Side-chain replacements in a nanobody designed against a bAvd-like protein

The target is a bacterial bAvd-like domain-containing protein.

Target sequence: MSPRYPIFEHWYKTLDWILGAIEKYPKNARFSIASRIGSISLDAMELLIEAIYTKNRKPILDQFNMQLEKLRIFFRLSHDRRYISTVQYGYISKAIDTAGKMAGGWKKS

Starting nanobody, numbered sequentially along the chain: QVQLVESGGALVQPGGSLRLSCAASGFLSSVRLIRWYRQAPGKEREWVAGMLRVGGYTSYEDSVKGRFTISRDDARNTVYLQMNSLKPEDTAVYYCNVYLKQSYWGQGTQVTVSS

Folding the sequences together gives this model.
């Protein structure tokens, strides 16, 4: 465990929530939107792990932020198609924003 | 498609130990995320432990840290949960979960810790 990087606990919790939410998407969304969201969310988590093991973490954290931008788009689409509720959309939007702030702070440190 | 079968659940006294196993059909080494969950009667399923393929990163729910250890044996296509210092509040059905392009769940194995 890496307790000195609060972004890890935050994103792992968010990832777990995301995987639970997309599991409930309709069958017609599973091979498109749901699969993409899951993959992007895991890519984001894996980038955070890579950032621990490299001195030049700025490019890696920029890639992490790119995954967050993709997720914002796909969760907006998910909400527009009613795959997630307004409450769920509010929650995940806030969780993504928090992750971005933490990554920005880590990138400067 | 991945099938998962949990085993190793039992009745144990407080302070005891158990090792849960989760046999997977297919290459466990290609799985990106492995998790254990548990569900006590009348409660929602809760996350217990997770392991990412990348970096071997592990994470644990606070109440099990230091007592539970998640591990994997890719040659045997098996995921493990070693549970030590068991408490009555650990009583639950334990579920194995793996993620590739979607989640796959096992049927669960019952762990009962009673004095």
């Amino acid at each position: 465990m890496s307790p000195r990087y609060p972004i890890f606990e935050h994103w792992y919790k968010t990832l777990d929530w995301i995987l639970g939410a997309i599991e409930k998407y309709p069958k017609n969304a599973r091979f498109s939107i749901a699969s993409r969201i899951g993959s992007i969310s895991l890519d984001a988590m894996e980038l955070l792990i890579e950032a621990i093991y490299t001195k030049n973490r700025k490019p890696i954290l920029d890639q992490f932020n790119m995954q967050l931008e993709k997720l914002r788009i796909f969760f907006r689409l998910s909400h527009d198609r009613r795959y997630i509720s307004t409450v769920q959309y509010g929650y995940i939007s806030k969780a993504i924003d928090t992750a971005g702030k933490m990554a920005g702070g880590w990138k400067k440190s | 498609q991945v099938q998962l079968v949990e085993s190793g659940g039992a009745l144990v006294q407080p302070g005891g130990s158990l090792r849960l196993s989760c046999a997977a059909s297919g290459f466990l080494s290609s799985v990106r995320l492995i998790r254990w969950y548990r569900q006590a009667p009348g409660k929602e399923r809760e996350w217990v432990a997770g392991m990412l393929r990348v970096g071997g990163y592990t994470s644990y729910e606070d109440s099990v840290k230091g007592r539970f250890t998640i591990s994997r044996d890719d040659a045997r296509n098996t995921v493990y949960l070693q549970m030590n210092s068991l408490k009555p509040e650990d009583t639950a059905v334990y579920y194995c979960n793996v993620y590739l392009k979607q989640s796959y769940w096992g049927q669960g194995t019952q762990v009962t810790v009673s004095s």

All structures and binding effects described here are predicted by computation; none has been measured.

The first mutant carries R32P and S103G, and its predicted affinity is far lower than that of the starting design. In CDR1 of the binder, Arg32 forms salt bridges with target Asp43 and Glu46, hydrogen-bonds to Ser39 and lies against Leu42, whereas Ser103 in CDR3 only grazes target Glu23. The mutant cannot be placed reliably on the target. Proline has no charge and constrains the backbone, making it the likelier cause.

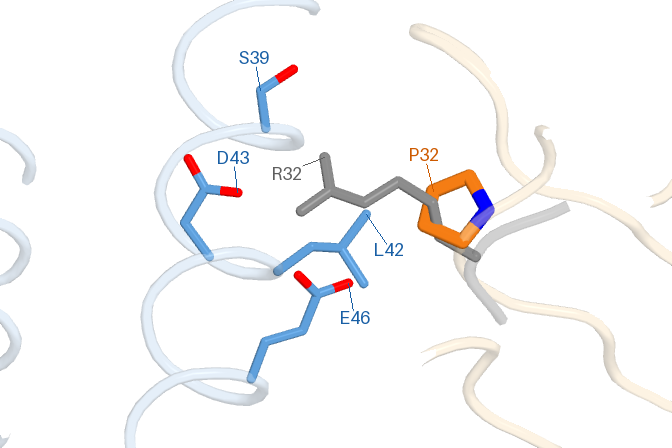
R32P near target Ser39, Leu42, Asp43 and Glu46, with the old side chain gray, the new one orange and target residues blue. Each close-up shows one of several predicted models, with close polar atoms joined by dashes; some don't hold up in repeat predictions, and the text doesn't count them.

The CDR2 pair G50A and L52G is strongly disfavored by the calculation. Binder Gly50 has little contact with target Tyr12, but Leu52 rests against target Met45 and Ile49. No dependable complex emerges, perhaps because glycine leaves that hydrophobic surface uncovered.

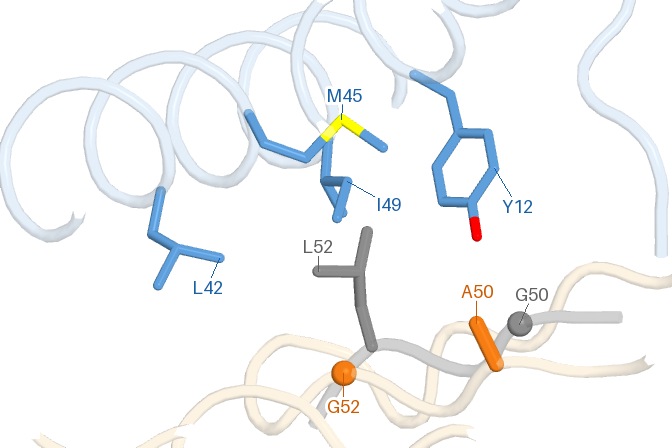
L52G and G50A beside target Tyr12, Leu42, Met45 and Ile49.

Y57R with S59D is predicted to be very damaging. The binder's Tyr57 ring covers target Phe8 and Ile49, while Ser59 skims Tyr12. The mutant's position is uncertain, but placing charges beside these largely nonpolar side chains plausibly costs hydration without supplying partners.

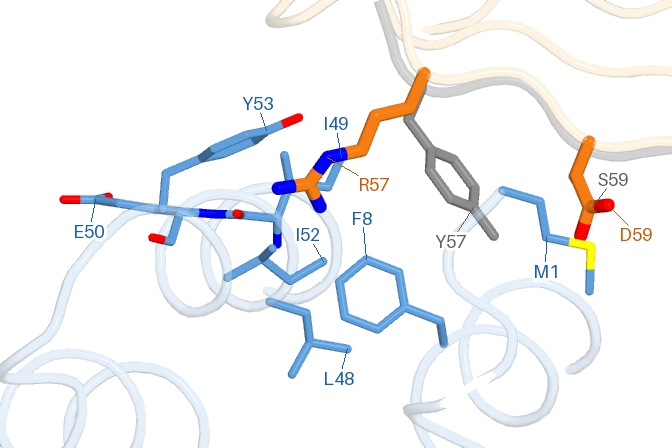
Y57R and S59D laid onto the earlier pose, near target Phe8, Ile49 and Ile52.

A mutant combining L33D, G50R, G55Y and S59D is computed to be highly unfavorable and yields no trustworthy binding mode. Binder Leu33 had touched target Leu42, a poor neighbor for aspartate; the other replaced residues merely brushed Tyr12 or Ile49. Their effects cannot be separated.

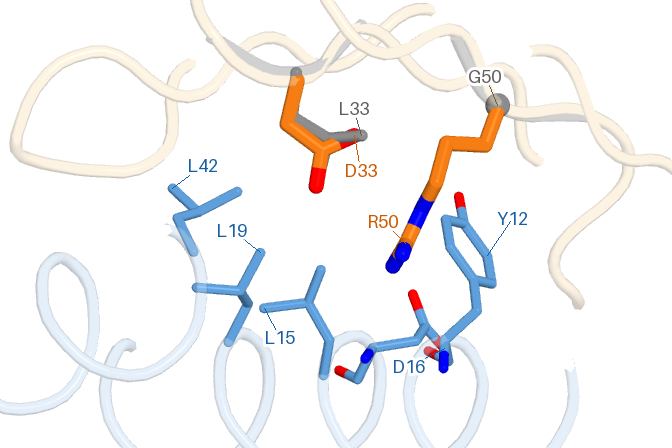
L33D and G50R laid onto the earlier pose, near target Tyr12, Asp16, Leu19 and Leu42.

G50N together with G55R is predicted to boost binding, and this mutant replaces the starting design as the incumbent, the best so far. Both glycines were at the margin of contact. Binder Asn50 now lies against target Tyr12 and hydrogen-bonds to it, while Arg55 runs along target Ile49 and Tyr53 and pairs with Glu50. Arginine suits such a site because it has a hydrocarbon stem and a charged tip. Binder Val54 also gains target Ile49 and Glu50, although binder Arg35 loses touch with Leu19. Either replacement, or both, may supply the gain.

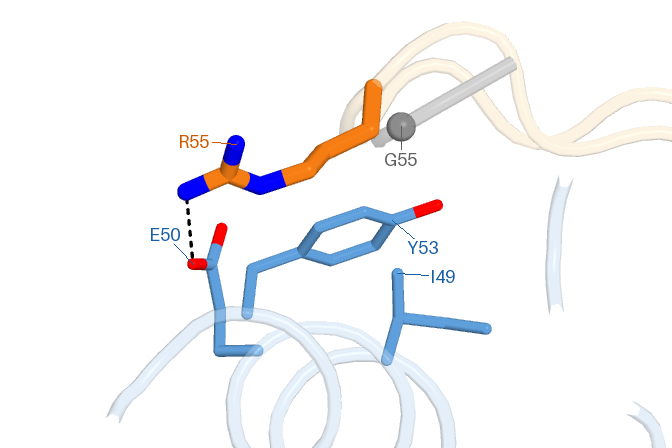
G55R with target Ile49, Glu50 and Tyr53.

L52F is favored by the calculation and is carried forward. In the incumbent, binder Leu52 contacts only target Met45; phenylalanine reaches Tyr12, Leu15, Leu42 and Ile49 as well, and binder Tyr57 gains target Ile52. The broad ring appears to fill this hydrophobic patch more completely than leucine does.

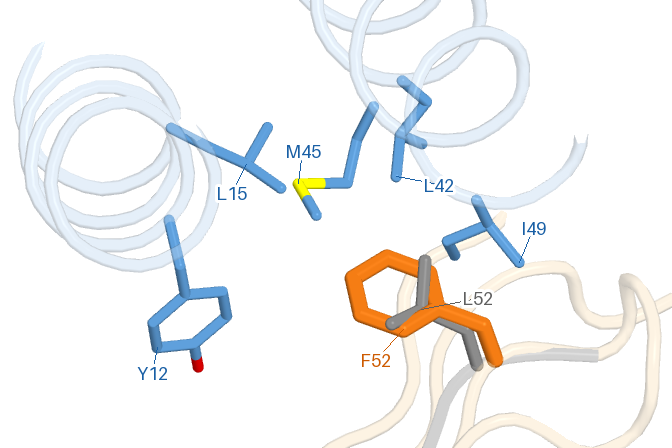
L52F among target Tyr12, Leu15, Leu42, Met45 and Ile49.

With R32P, F52L, R55G and Q102E, predicted affinity falls steeply. The mutant gives up the binder's Phe52 ring and the arginines that pair with target Asp43, Glu46 and Glu50; Gln102 had only slight contact with target Phe31. No reliable complex is obtained, and these losses probably compound.

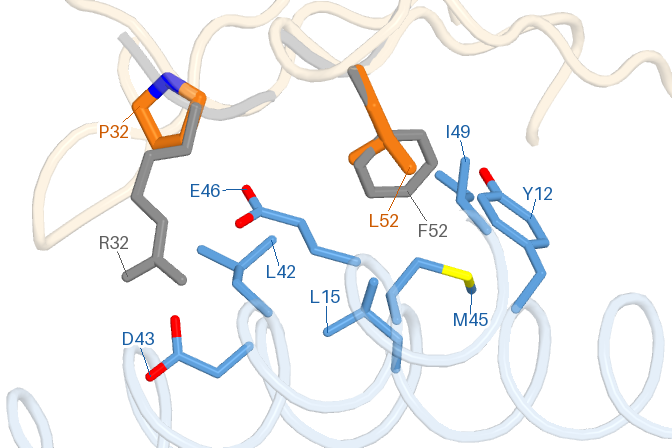
F52L and R32P near target Tyr12, Leu42, Asp43, Met45 and Glu46.

R53K with Q102F is predicted to be tolerated, without a clear gain, so the incumbent stays. Neither arginine nor lysine at binder position 53 engages the target consistently. Phe102 settles against target Arg30 and Phe31, which is more contact than glutamine made.

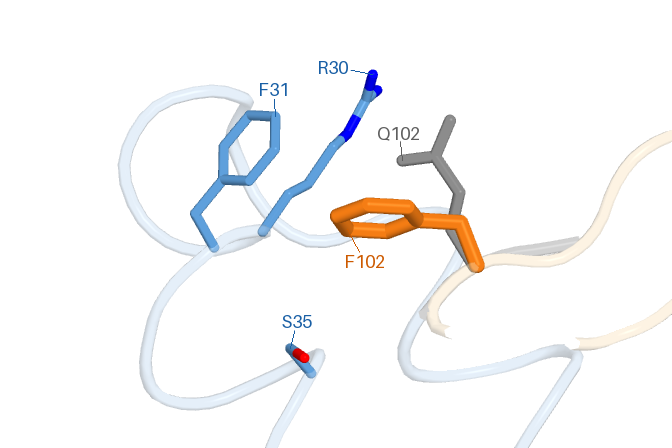
Q102F beside target Arg30, Phe31 and Ser35.

Q102F alone likewise leaves predicted affinity about the same and is not kept. The ring again meets target Arg30 and Phe31, so R53K was evidently not masking a benefit. The contacts do not explain why this extra packing earns nothing.

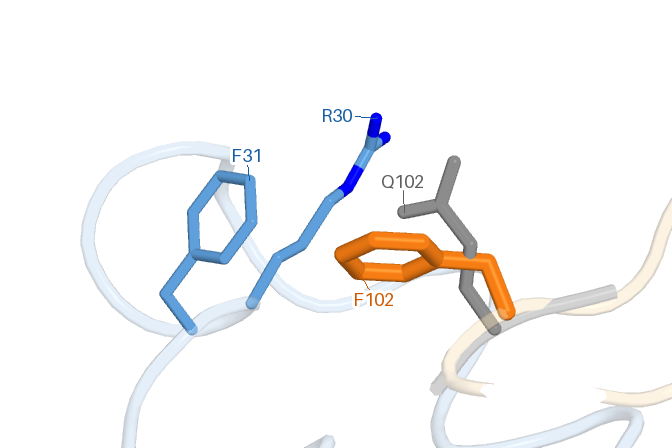
Q102F with target Arg30 and Phe31.

The CDR1 replacements L33S and R35E are predicted to diminish binding. Binder Leu33 had contacted target Leu42, and Arg35 had formed a salt bridge with Asp16. The nanobody now binds in a different orientation, with Ser33 hydrogen-bonded to target Glu50, and Glu35 against target Thr54 and bonded to the backbone of Lys55 and Asn56. Repulsion between the new glutamate and Asp16 may help drive the move.

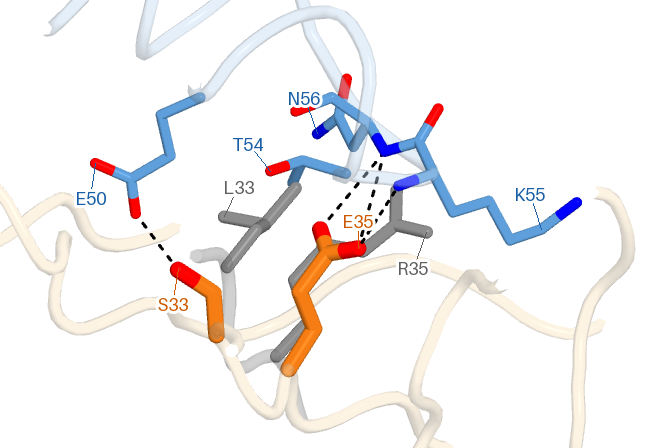
R35E and L33S near target Glu50, Thr54, Lys55 and Asn56, with the old binder laid onto the new pose.

R35V by itself is disfavored by the calculation. Valine cannot form the salt bridge to target Asp16 and only grazes Tyr12. Binder Gln102 and Ser103 move into contact with target Phe31 and Glu23, respectively, but this apparently does not repay the lost charge pair.

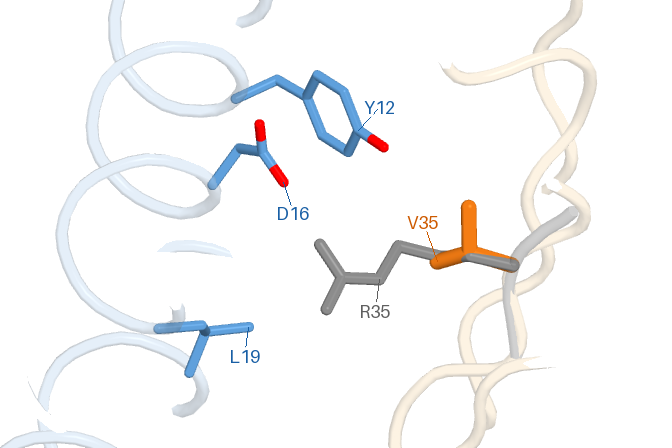
R35V near target Tyr12, Asp16 and Leu19.

K101R in CDR3 is computed to be neutral, and the incumbent is retained. Lysine and arginine both keep a positive charge here, and each makes only glancing contact with target Ser35.

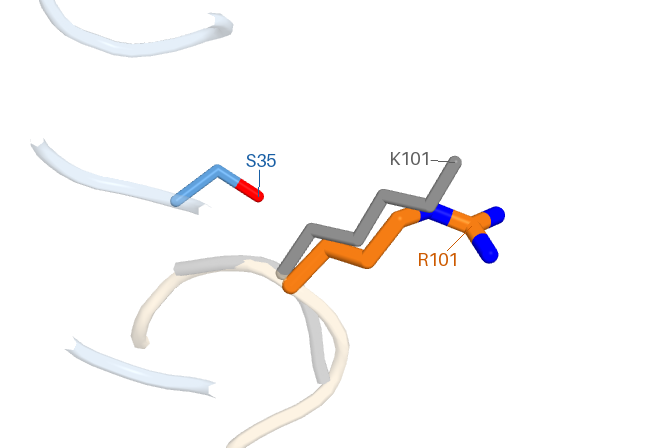
K101R beside target Ser35.

For R32T with Y57R, predicted affinity is much lower. Binder Thr32 still touches target Leu42 but loses the bonds to Ser39, Asp43 and Glu46. Arg57 keeps target Phe8 and Ile49 but no longer meets Ile52. The vanished polar network may well be the heavier loss.

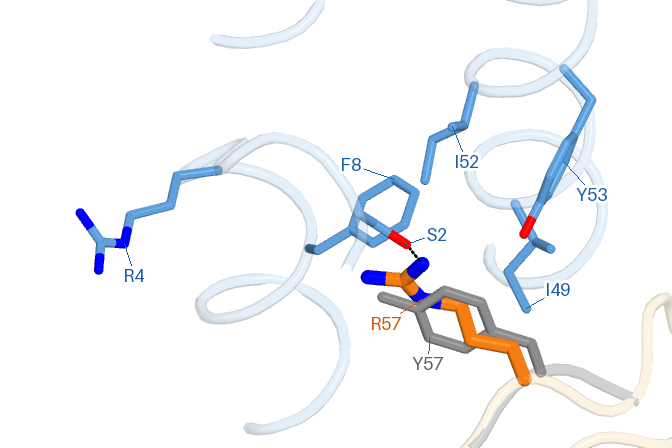
Y57R near target Phe8, Ile49, Ile52 and Tyr53.

F52V with Y57R is computed to be unfavorable. Of the hydrophobic patch that binder Phe52 covered, valine reaches only target Ile49, and Arg57 again loses Ile52; binder Gln102 gains target Phe31. The decline is milder than in the preceding mutant, which also carries Y57R, suggesting that R32T costs more than F52V in this setting.

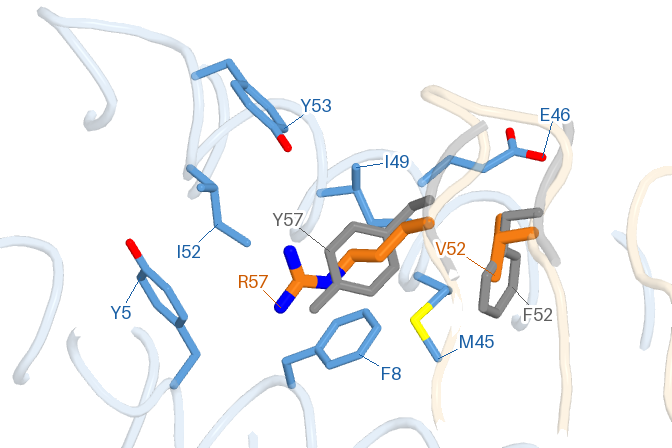
Y57R and F52V near target Phe8, Met45, Ile49 and Ile52.

The combination R32L, R35K, F52M and Y99F is predicted to be severely damaging. Leucine cannot reproduce the salt bridges of binder Arg32. The other replacements are more conservative, but they alter the partner of target Asp16, the Phe52 ring, and the CDR3 tyrosine that lies over target Leu19, Gly38 and Leu42. With no credible complex, the blame cannot be apportioned.

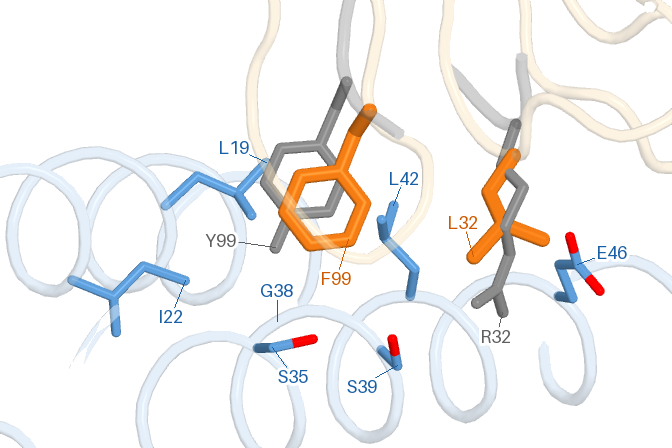
Y99F and R32L near target Leu19, Gly38, Ser39, Leu42 and Glu46.

A mutant with V31A, K101R, Q102F and S103G is predicted to be advantageous and becomes the incumbent. Binder Arg101 now hydrogen-bonds to the backbone of target Phe31 and rests against Ser35, while Phe102 meets target Arg30 and Phe31. Binder position 31 stays clear of the target, Gly103 gives up a faint contact with Glu23, and Tyr99 loses Gly38. Since K101R and Q102F were each neutral alone, the gain seems to need their combination or the smaller residues. Glycine may let the loop adjust, though no mutant isolates that effect.

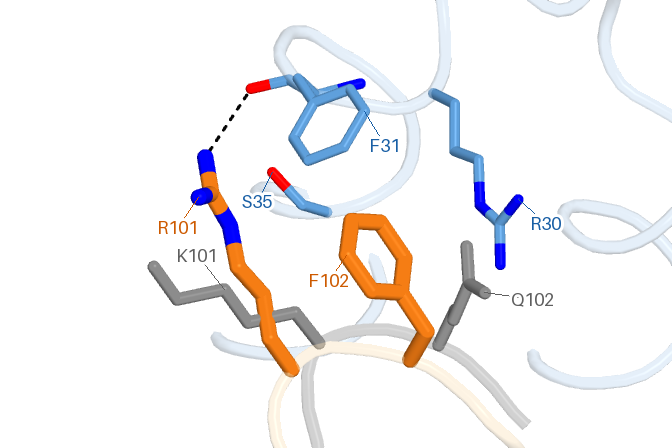
Q102F and K101R with target Arg30, Phe31 and Ser35.

R35Q with F102L is predicted to diminish binding sharply. In the incumbent, binder Arg35 hydrogen-bonds to target Tyr12 besides pairing with Asp16; neutral glutamine retains just a trace of contact with Tyr12. Leu102 keeps target Arg30 and Phe31 and adds Ser35. This points toward position 35 as the main cause, in agreement with R35V.

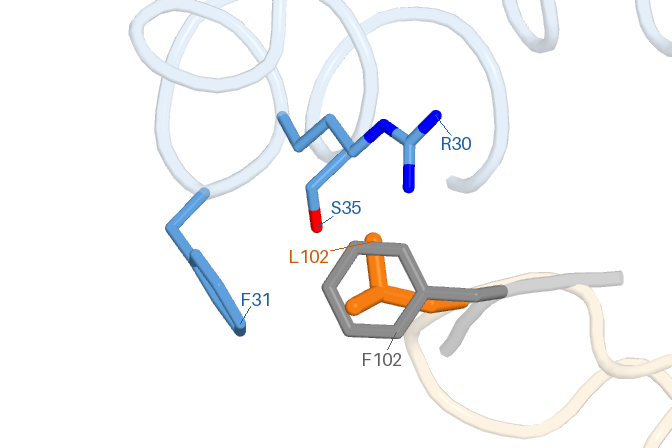
F102L beside target Arg30, Phe31 and Ser35.

The set L33S, R55S, Y57F and R101K is heavily disfavored by the calculation, and its placement is unresolved. The serines remove the binder's hydrophobic contact with target Leu42 and its salt bridge to Glu50. Phenylalanine might still cover target Phe8, Ile49 and Ile52, and lysine, as earlier, may miss the backbone of Phe31. No single replacement can be held responsible.

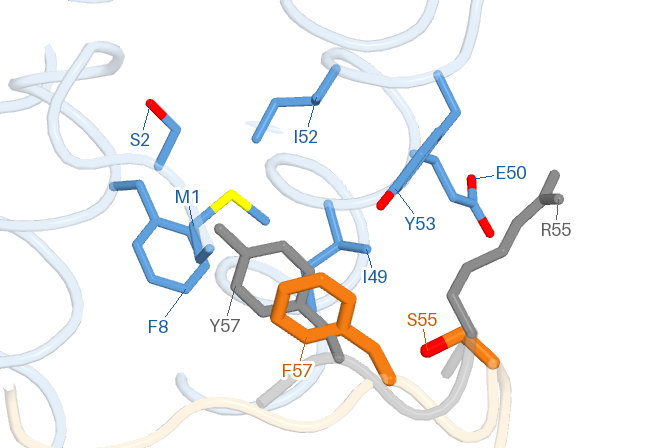
Y57F and R55S near target Phe8, Ile49, Glu50, Ile52 and Tyr53.

R32I with N50G gives a far lower predicted affinity. Like threonine, isoleucine at binder position 32 keeps target Leu42 but forfeits Ser39, Asp43 and Glu46. Gly50 lets go of target Tyr12, and binder Arg101 loses its backbone hydrogen bond. Nonpolar contact seems a poor substitute for these polar interactions.

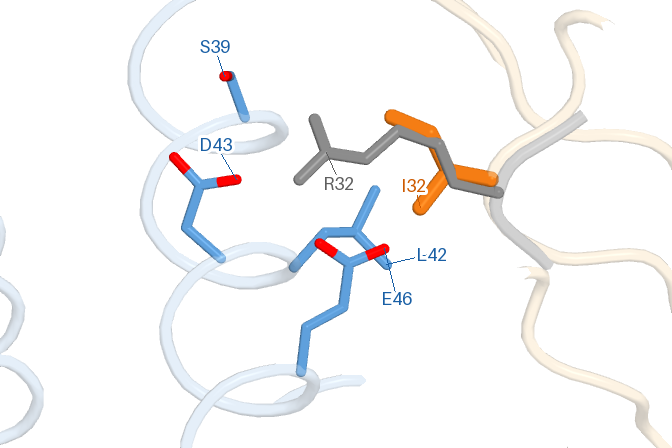
R32I near target Ser39, Leu42, Asp43 and Glu46.

The best design overall is therefore the incumbent carrying V31A, G50N, L52F, G55R, K101R, Q102F and S103G. Its modelled interface is well defined, and its predicted affinity is far higher than at the start.

Final sequence: QVQLVESGGALVQPGGSLRLSCAASGFLSSARLIRWYRQAPGKEREWVANMFRVRGYTSYEDSVKGRFTISRDDARNTVYLQMNSLKPEDTAVYYCNVYLRFGYWGQGTQVTVSS

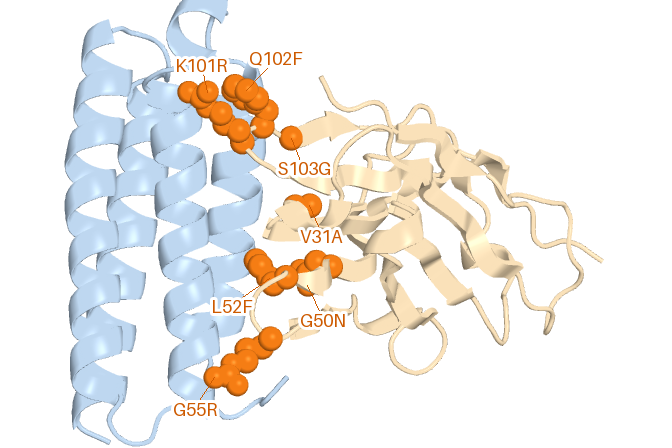
The final complex, with the target pale blue, the binder pale orange and side chains that differ from the start as orange spheres.

The predictions favor a binder that covers the hydrophobic face of the target's helices and answers the nearby acids with positive charge. Arginines at binder positions 32, 35 and 55 meet target Asp43 and Glu46, Asp16, and Glu50, respectively. Phenylalanine is preferred to leucine at 52, over target Tyr12, Leu15, Met45 and Ile49, with binder Leu33, Val54, Tyr57 and Tyr99 extending the cover. A small hydrogen-bonding residue, Asn50, suits target Tyr12. The binder's framework residues Tyr37, Trp47 and Trp105 bond to target Asp16, Tyr12 and Glu23, though they were never varied. Arg101 and Phe102 engage the target loop around Phe31, and are favored only in a combination that includes Ala31 and Gly103.

The calculations argue against removing the positive charge at binder position 32 or 35, shrinking the side chain at 52, or putting charge at 33 or 57. Of these cautions, only the one for position 35 is backed by a damaging replacement made alone.